Shaping a nanobody against a sigma factor domain

The target is a protein from Planctomycetota that contains an RNA polymerase sigma factor 70 region 4 type 2 domain. The site is almost entirely helical and mixes nonpolar side chains with positive and negative charges. The binder is a nanobody of 125 residues.

Target sequence: MNFEAKEGFAGTDAAEQKYKTLKMAIVSLTPFDRNVLQLRWADNLSRHETASVLSRDPASVLAAENRLRSWMRERIKVAELALI

Starting nanobody: QVQLVESGGGSVQAGGSLRLSCAASGRSISRYNVAWFRQAPGKERENVAVIDRLTGDTYYAESVKGRFTISRDNAKNTVYLQMNSLKPEDTAVYYCAAVRVYTDGLRRPEAYDYWGQGTQVTVSS

Co-folded model of the target and the binder:
Amino acid sequence: MNFEAKEGFAGTDAAEQKYKTLKMAIVSLTPFDRNVLQLRWADNLSRHETASVLSRDPASVLAAENRLRSWMRERIKVAELALI
Amino acid sequence: QVQLVESGGGSVQAGGSLRLSCAASGRSISRYNVAWFRQAPGKERENVAVIDRLTGDTYYAESVKGRFTISRDNAKNTVYLQMNSLKPEDTAVYYCAAVRVYTDGLRRPEAYDYWGQGTQVTVSS
């Protein structure tokens, strides 16, 4: 998962708008949830590795993962509705 | 575990340009939030620019907006600070700094775990 705008992202108007919308959604996350998103899925660390990096219990990381899954599902629904 | 080495400093007349480089080794720079700080004699270290590793968003001190640009080249494992329209007030030692963990405090030096040794920039009138 690559959120960088700069070097590899395709430049169509629809793709660029989707990327900007995703970027704004990421900015709205708490710092903890944002770090879990980054470490677990962007950096592909395990739950325990992520917990170690953040100095937190793995249970807190799991809770954040669950919040993030709900958050991602809702973003997909919004994107699908915007296509109508 | 990441080591940072700044280069590209030097002396330049007001109105000139310099490009600073922050070369990383040991780890990919793409996994870190990176910032440039500067410290003039007798002053506290101040943030100049930040690049957010996840979103790619950039932030600049008000005093450098429109003149300085931070960028990242992952293939070269390097972060740059392009400095245009330099003023004597920009004279300082410039440091790059990196941290893996995001916080709301990325403009503060306390947020950063890894620091380069600095490169001197001197702008004469």
């Amino acid at each position: 998962m690559n959120f960088e705008a700069k070097e590899g992202f395709a430049g169509t108007d629809a793709a660029e708008q989707k990327y900007k919308t995703l970027k704004m959604a990421i900015v709205s996350l708490t710092p903890f949830d944002r770090n879990v998103l980054q470490l677990r899925w962007a950096d592909n660390l395990s739950r325990h590795e992520t917990a170690s990096v953040l100095s937190r219990d793995p249970a807190s990381v799991l809770a954040a993962e669950n919040r993030l899954r709900s958050w991602m599902r809702e973003r997909i629904k919004v994107a699908e509705l915007a296509l109508i | 575990q990441v080591q940072l080495v700044e280069s590209g400093g030097g002396s330049v007349q007001a109105g000139g340009s310099l490009r600073l480089s922050c070369a990383a080794s040991g780890r990919s720079i793409s996994r870190y939030n990176v910032a440039w700080f500067r410290q003039a004699p007798g002053k506290e270290r101040e943030n100049v620019a930040v690049i957010d590793r996840l979103t790619g968003d950039t932030y600049y001190a008000e005093s450098v907006k429109g003149r300085f640009t931070i960028s990242r080249d992952n293939a070269k494992n390097t972060v740059y600070l392009q400095m245009n329209s330099l003023k004597p007030e920009d004279t300082a030692v410039y440091y790059c700094a990196a941290v893996r963990v995001y916080t709301d405090g990325l403009r503060r030096p306390e947020a950063y775990d890894y620091w380069g040794q600095g490169t001197q920039v001197t702008v004469s009138s």

Numbering runs sequentially along each chain and follows no antibody scheme. Every structure and binding effect here, however plausible, is computed, and none is measured. Each design is compared with its parent, the best design so far.

At the start, the binder's CDR2 loop forms salt bridges from D52 to target R34, R53 to target D43, and D57 to target K23. Beside them, binder L54 rests on target I26 and R34, and binder T55 on target K23. In CDR3, R100 pairs with target D43, V101 touches the target's own L54, and Y102 lies on target P31 and R34. From CDR1, R31 also reaches target D43.

We begin with L54→V, R100→Y and Y102→N. Next to the parent, this design is predicted to bind far worse. It has no reliable placement on the target, so we can read only the old contacts. Valine shortens the side chain that met target I26, and asparagine removes the ring over target P31. Either could matter, but the changes arrive together and we cannot divide the blame.

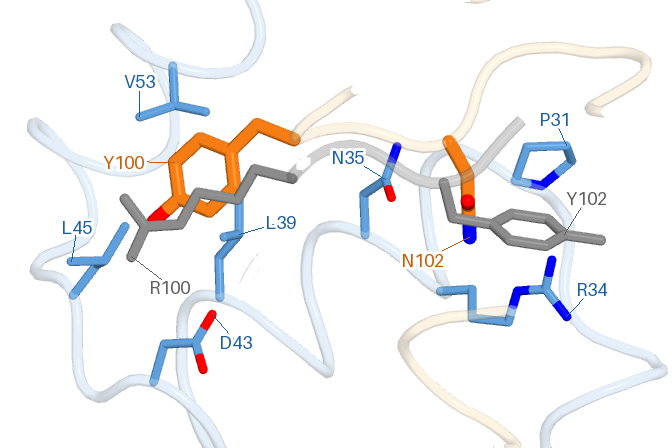
R100→Y and Y102→N near target P31, R34, L39 and D43, with old side chains in gray, new ones in orange and target residues in blue. Only one of the repeated predictions is pictured each time, with dashes for its possible hydrogen bonds; some don't hold up in repeat predictions, and the text doesn't count them.

With R31→K, L54→P and Y102→L in place, predicted binding falls steeply, and the complex is too uncertain to interpret. Lysine keeps the charge beside target D43. Proline, however, constrains the CDR2 backbone, and leucine lacks the flat face that tyrosine offered target P31 and R34.

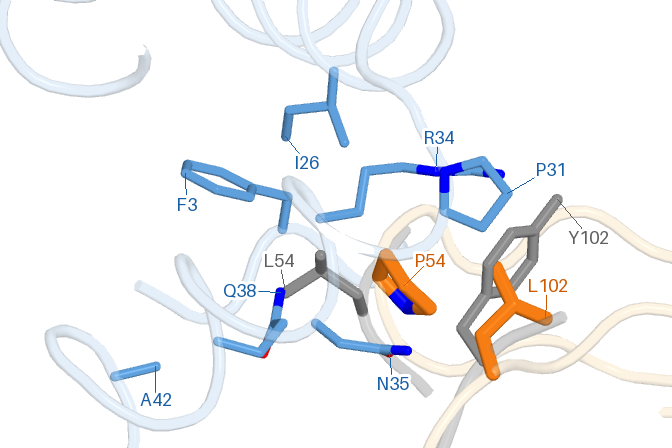
L54→P and Y102→L among target I26, P31, R34 and N35.

When T55→V, D57→R and R100→Y are introduced, modelled binding improves. Binder V55 stays on target K23, adds a backbone hydrogen bond to it and reaches I26, a sensible neighbour for a side chain that has traded a hydroxyl for a methyl. R57 gives up the salt bridge to target K23 and lies against V27. Y100 loses the salt bridge to target D43 and a backbone hydrogen bond to Q38, but it hydrogen bonds to D43 and packs against L39 and V53.

Broader nonpolar contact may outweigh the lost charge pairs, though no single change can take the credit. Notice that R100→Y also appeared in the first design, so its company matters. This set of changes becomes the parent.

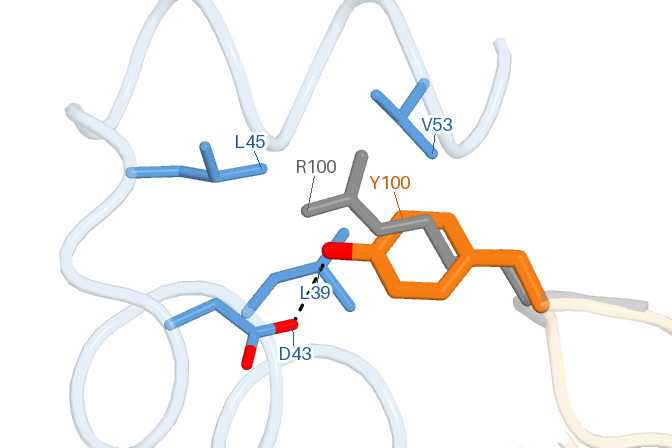
R100→Y beside target L39, D43, L45 and V53.

What R31→K, L54→I and Y100→W produce is much weaker predicted binding, with no dependable docking. In the parent, R31 now forms a salt bridge with target D43, and binder L54 touches target F3 as well as I26 and R34. The substitutions look conservative, but tryptophan is bulkier than tyrosine and lacks its hydroxyl, so it may fit poorly between target L39 and D43.

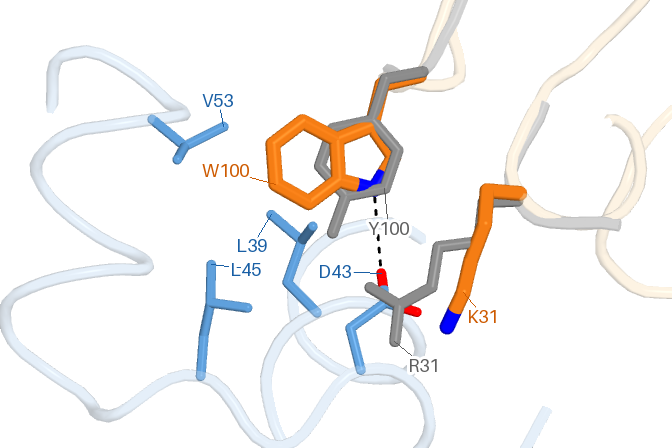
Y100→W and R31→K near target L39, D43, L45 and V53.

With the parent as the baseline, L54→F, Y100→L and Y102→K sharply lower predicted affinity. The arrangement of the two proteins is left in doubt. Both CDR3 tyrosines are gone, and lysine puts a positive charge where a ring lay on target R34, which is itself positive. Phenylalanine may also crowd the space beside target I26.

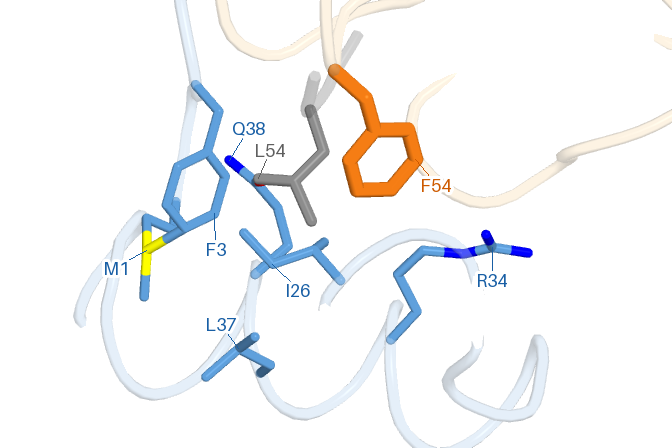
L54→F among target F3, I26, R34, L37 and Q38.

The design with I51→F, D52→N and R53→L is expected to bind far worse than the parent, and it finds no convincing position. Binder I51 only grazed target E4. The other changes neutralize the partners of target R34 and D43, so the loss of CDR2's salt bridges is a reasonable suspect.

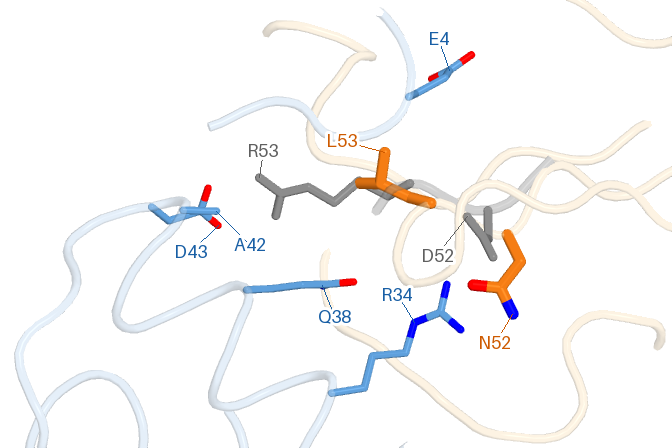
R53→L and D52→N laid onto the parent's pose, near target R34, Q38 and D43.

With R31→L and D104→E in place, computed binding falls. Leucine only brushes target D43, where arginine made a salt bridge, while the longer glutamate settles against target P31, which aspartate scarcely reached. The lost charge pair may contribute, or an acid may be a poor neighbour for proline. This design cannot separate those effects.

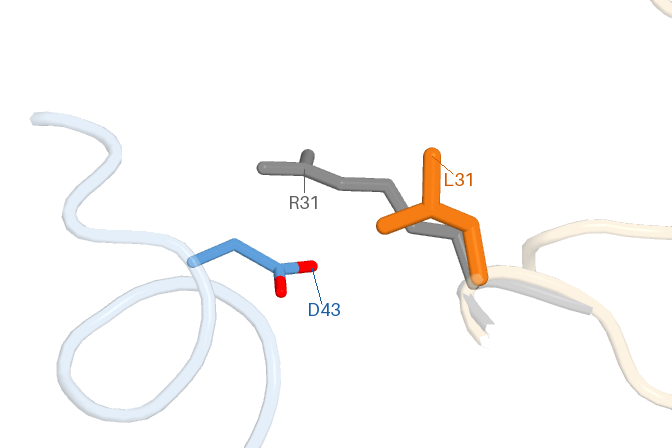
R31→L beside target D43.

When R53→Y, L54→M and D104→A are introduced, predicted binding weakens greatly, and no trustworthy complex emerges. Tyrosine cannot supply the charge that binder R53 offered target D43, and methionine puts a more flexible chain against target I26. Binder D104 had little contact to lose.

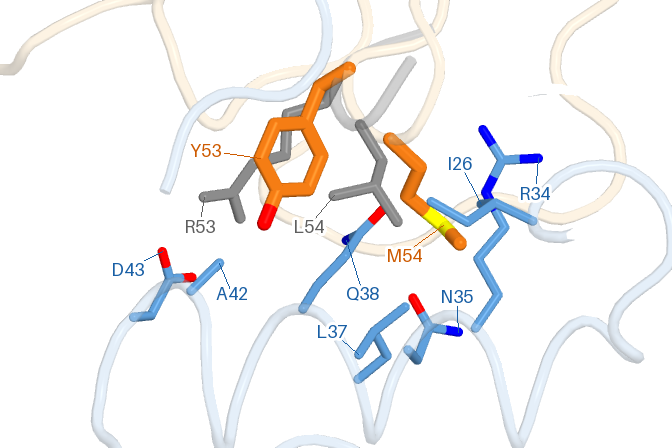
L54→M and R53→Y laid onto the parent's pose, near target I26, R34, Q38 and D43.

What D52→N, Y100→F and D104→Y produce is a large drop in modelled binding, again without a settled placement. Small alterations can remove useful chemistry: asparagine has no charge for target R34, and phenylalanine has no hydroxyl for target D43. Meanwhile, a bulky ring arrives at the edge of the site near target P31.

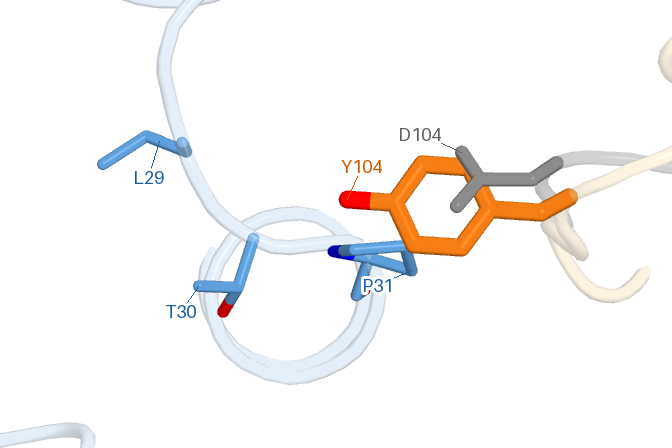
D104→Y laid onto the parent's pose, beside target L29, T30 and P31.

Against the parent, V55→W, Y102→Q and D104→E lower expected affinity by a wide margin. The new contacts cannot be read with confidence. Tryptophan needs much more room than valine took against target K23 and I26, and glutamine gives up the aromatic cover on target P31 and R34.

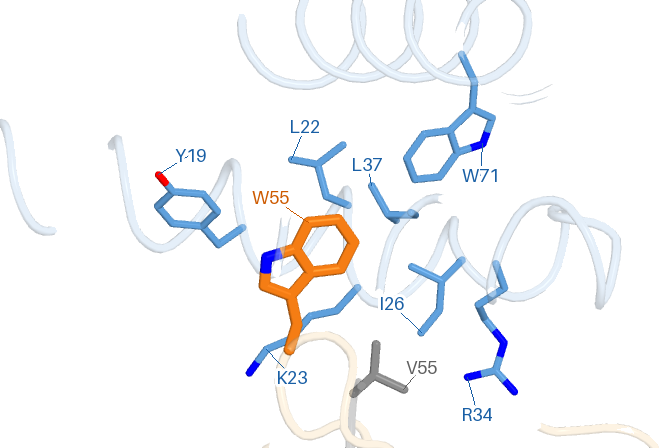
V55→W among target Y19, L22, K23, I26 and R34.

Next to the parent, the design with D52→F and V55→P is predicted to bind worse. The nanobody shifts on the target. Binder F52 makes no lasting contact, so its salt bridge to target R34 is gone. P55 still touches target K23 but loses I26 and the backbone hydrogen bond, as we might expect of a residue with no backbone NH to donate.

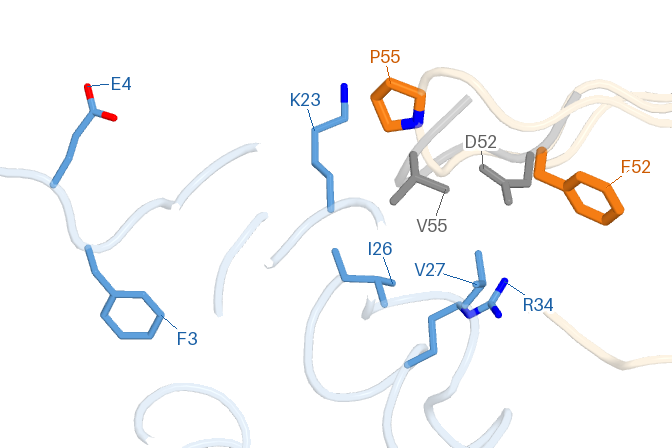
V55→P and D52→F near target K23, I26, V27 and R34.

With I51→V, L54→F and V55→K in place, predicted binding falls a long way, and the docking becomes unreliable. Lysine brings a positive charge to the position that rested on target K23, so repulsion is plausible. The larger ring at binder position 54 could add to the strain.

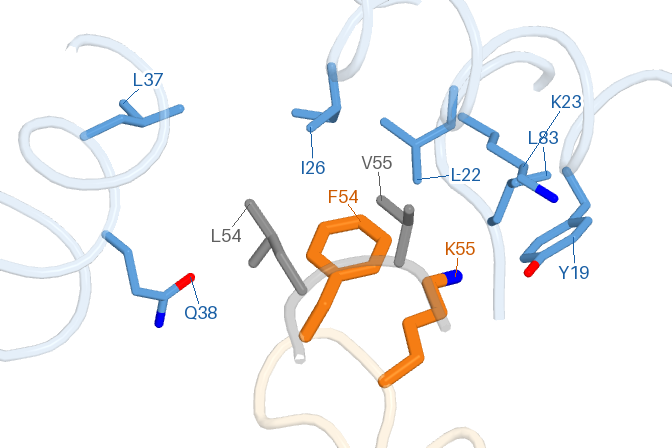
L54→F and V55→K near target Y19, K23, I26 and Q38.

When R31→V and D52→E are introduced, computed binding improves. Valine gives up the salt bridge to target D43 and hardly reaches it, while glutamate keeps the salt bridge to target R34 with a longer side chain. The loop around it adjusts. Binder R53 gains a backbone hydrogen bond to target R34, V55 gains target V27, and binder L54 leaves target I26 and now lies on Q38. Binder R57 comes close to target R34, a like charge.

The extra reach of glutamate may let CDR2 sit more comfortably, although the valine could contribute too. Evidently a design can improve without arginine at binder position 31. Both changes pass into the new parent.

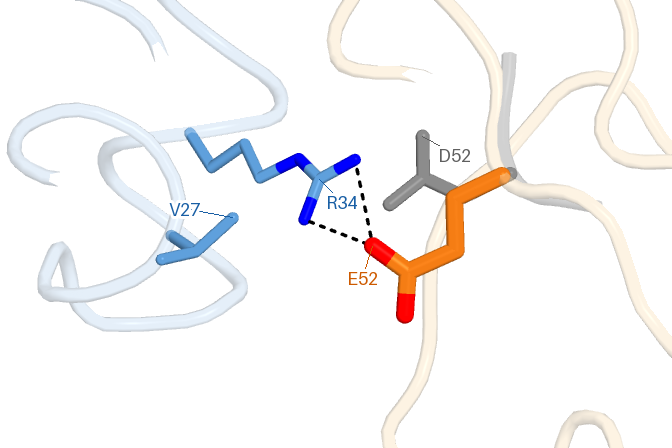
D52→E near target V27 and R34.

What E52→D and V55→W produce is far weaker predicted binding. Aspartate still pairs with target R34, and tryptophan spreads over target Y19, L22, K23 and I26, leaving V27. The nanobody shifts, binder L54 returns to target I26 and R34, and R53 loses its backbone hydrogen bond. The large ring or the shorter acid may displace the loop. Either way, touching more of the target does not guarantee a better design.

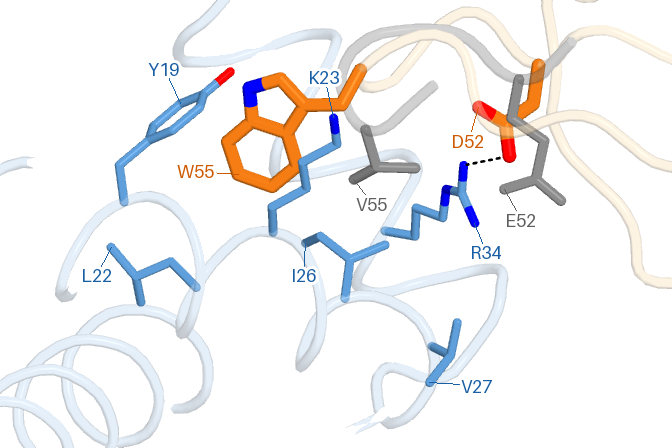
V55→W and E52→D near target Y19, L22, K23, I26 and R34.

With the parent as the baseline, Y100→H, Y102→S and D104→M greatly reduce modelled affinity, leaving no credible binding geometry. Both tyrosines give way to smaller polar residues, which would probably cover less of target L39 and V53 on one side and P31 on the other.

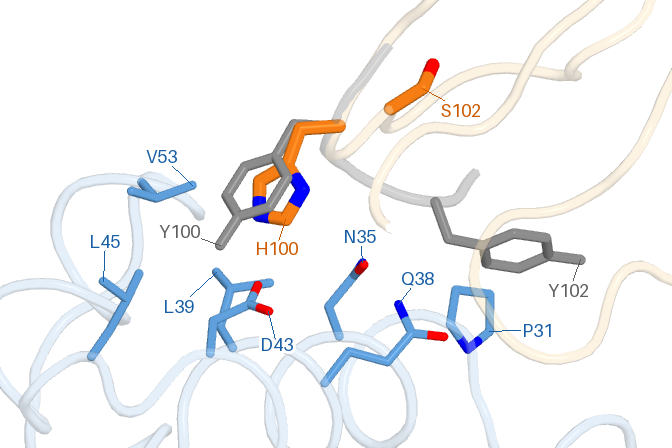
Y100→H and Y102→S laid onto the parent's pose, near target P31, N35, L39, D43 and V53.

The design with V31→F, R53→N and Y100→F is expected to bind far worse than the parent, and its position is uncertain. Binder V31 contributed little contact. R53 supplied a salt bridge to target D43 and Y100 a hydrogen bond, so that acid may be left without either partner.

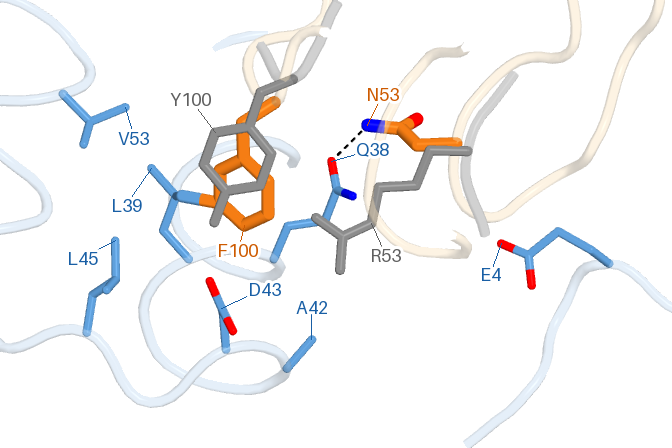
Y100→F and R53→N near target Q38, L39, D43 and V53.

With R53→S, V55→D and Y100→S in place, predicted binding drops heavily, and no clear complex forms in the model. The serines are probably too short to replace the contacts with target D43. Aspartate might suit target K23, but it also puts a charge against the nonpolar I26 and V27.

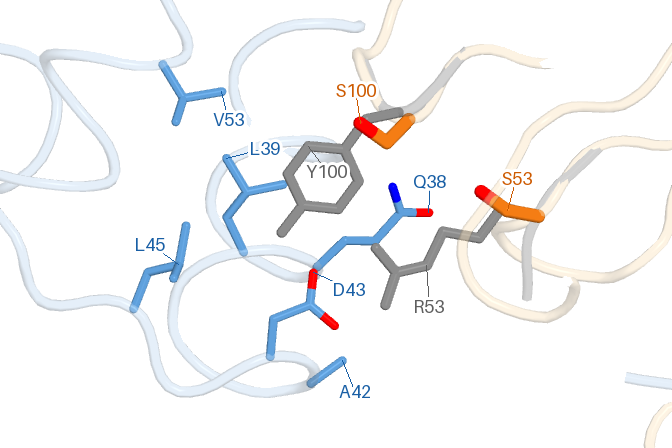
Y100→S and R53→S laid onto the parent's pose, near target Q38, L39, D43 and V53.

When V31→F, L54→I and G56→N are introduced, predicted binding improves. Binder F31 rests against target D43, which valine scarcely reached. I54 keeps the contact with target Q38, and N56 just brushes target K23, where glycine had no steady contact. R53 loses its backbone hydrogen bond to target R34 and its packing on Q38, but retains the salt bridge to D43.

The added surface may help, though these contacts do not fully explain the gain. V31→F and L54→I each appeared earlier in a much poorer design, and both of those also replaced Y100. Here it stays. This design becomes the parent.

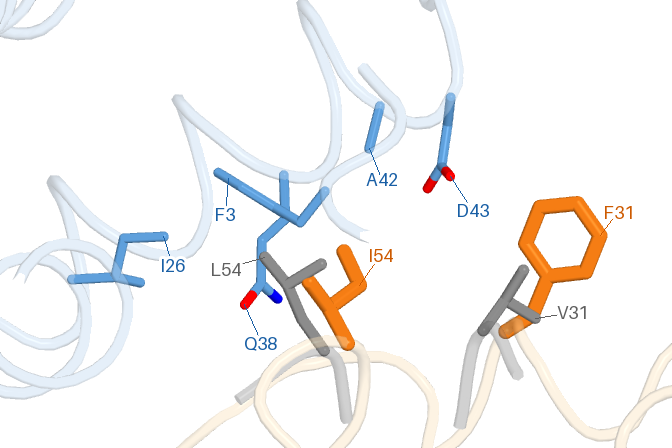
L54→I and V31→F near target I26, Q38, A42 and D43.

What R53→K, R57→D and Y102→Q produce is much weaker computed binding, with no placement we can trust. On paper, lysine keeps a charge for target D43, and aspartate removes the like charge near target R34. But lysine lacks arginine's broad hydrogen bonding group, aspartate may suit target V27 poorly, and the ring over target P31 is lost again. The parent stands.

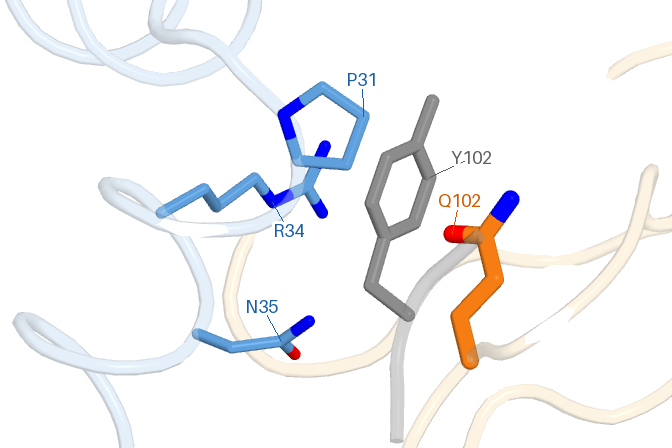
Y102→Q laid onto the parent's pose, beside target P31, R34 and N35.

The best design overall therefore carries R31→F, D52→E, L54→I, T55→V, G56→N, D57→R and R100→Y. It is predicted to bind far better than the starting nanobody, and its modelled interface is a confident one.

Final nanobody: QVQLVESGGGSVQAGGSLRLSCAASGRSISFYNVAWFRQAPGKERENVAVIERIVNRTYYAESVKGRFTISRDNAKNTVYLQMNSLKPEDTAVYYCAAVYVYTDGLRRPEAYDYWGQGTQVTVSS

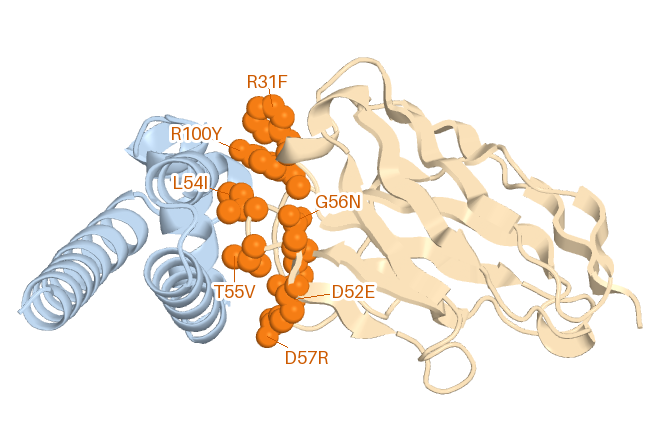
The whole final complex, with the target in pale blue, the binder in pale orange and the side chains that differ from the start as orange spheres.

So what does this target want? The predictions favor an acid at binder position 52 for target R34, with glutamate in the best design, and arginine at 53 for target D43. They favor a compact nonpolar residue at 55, where valine lies on target K23, I26 and V27 and keeps a backbone hydrogen bond to K23. In CDR3 they favor tyrosine at 100, to cover target L39 and V53 while hydrogen bonding to D43, and tyrosine at 102, lying on target P31 and R34 with a backbone hydrogen bond to N35.

Around that core, the best design has F31 against target D43, leucine's isomer I54 against target Q38, and R57 against target V27. Binder V101, never varied, stays on target L54. The predictions argue against neutralizing position 52, replacing R53 or either tyrosine, and putting bulk, charge or proline at 55. Every design changed several residues at once, so these preferences are inferred from combinations and remain to be tested one at a time.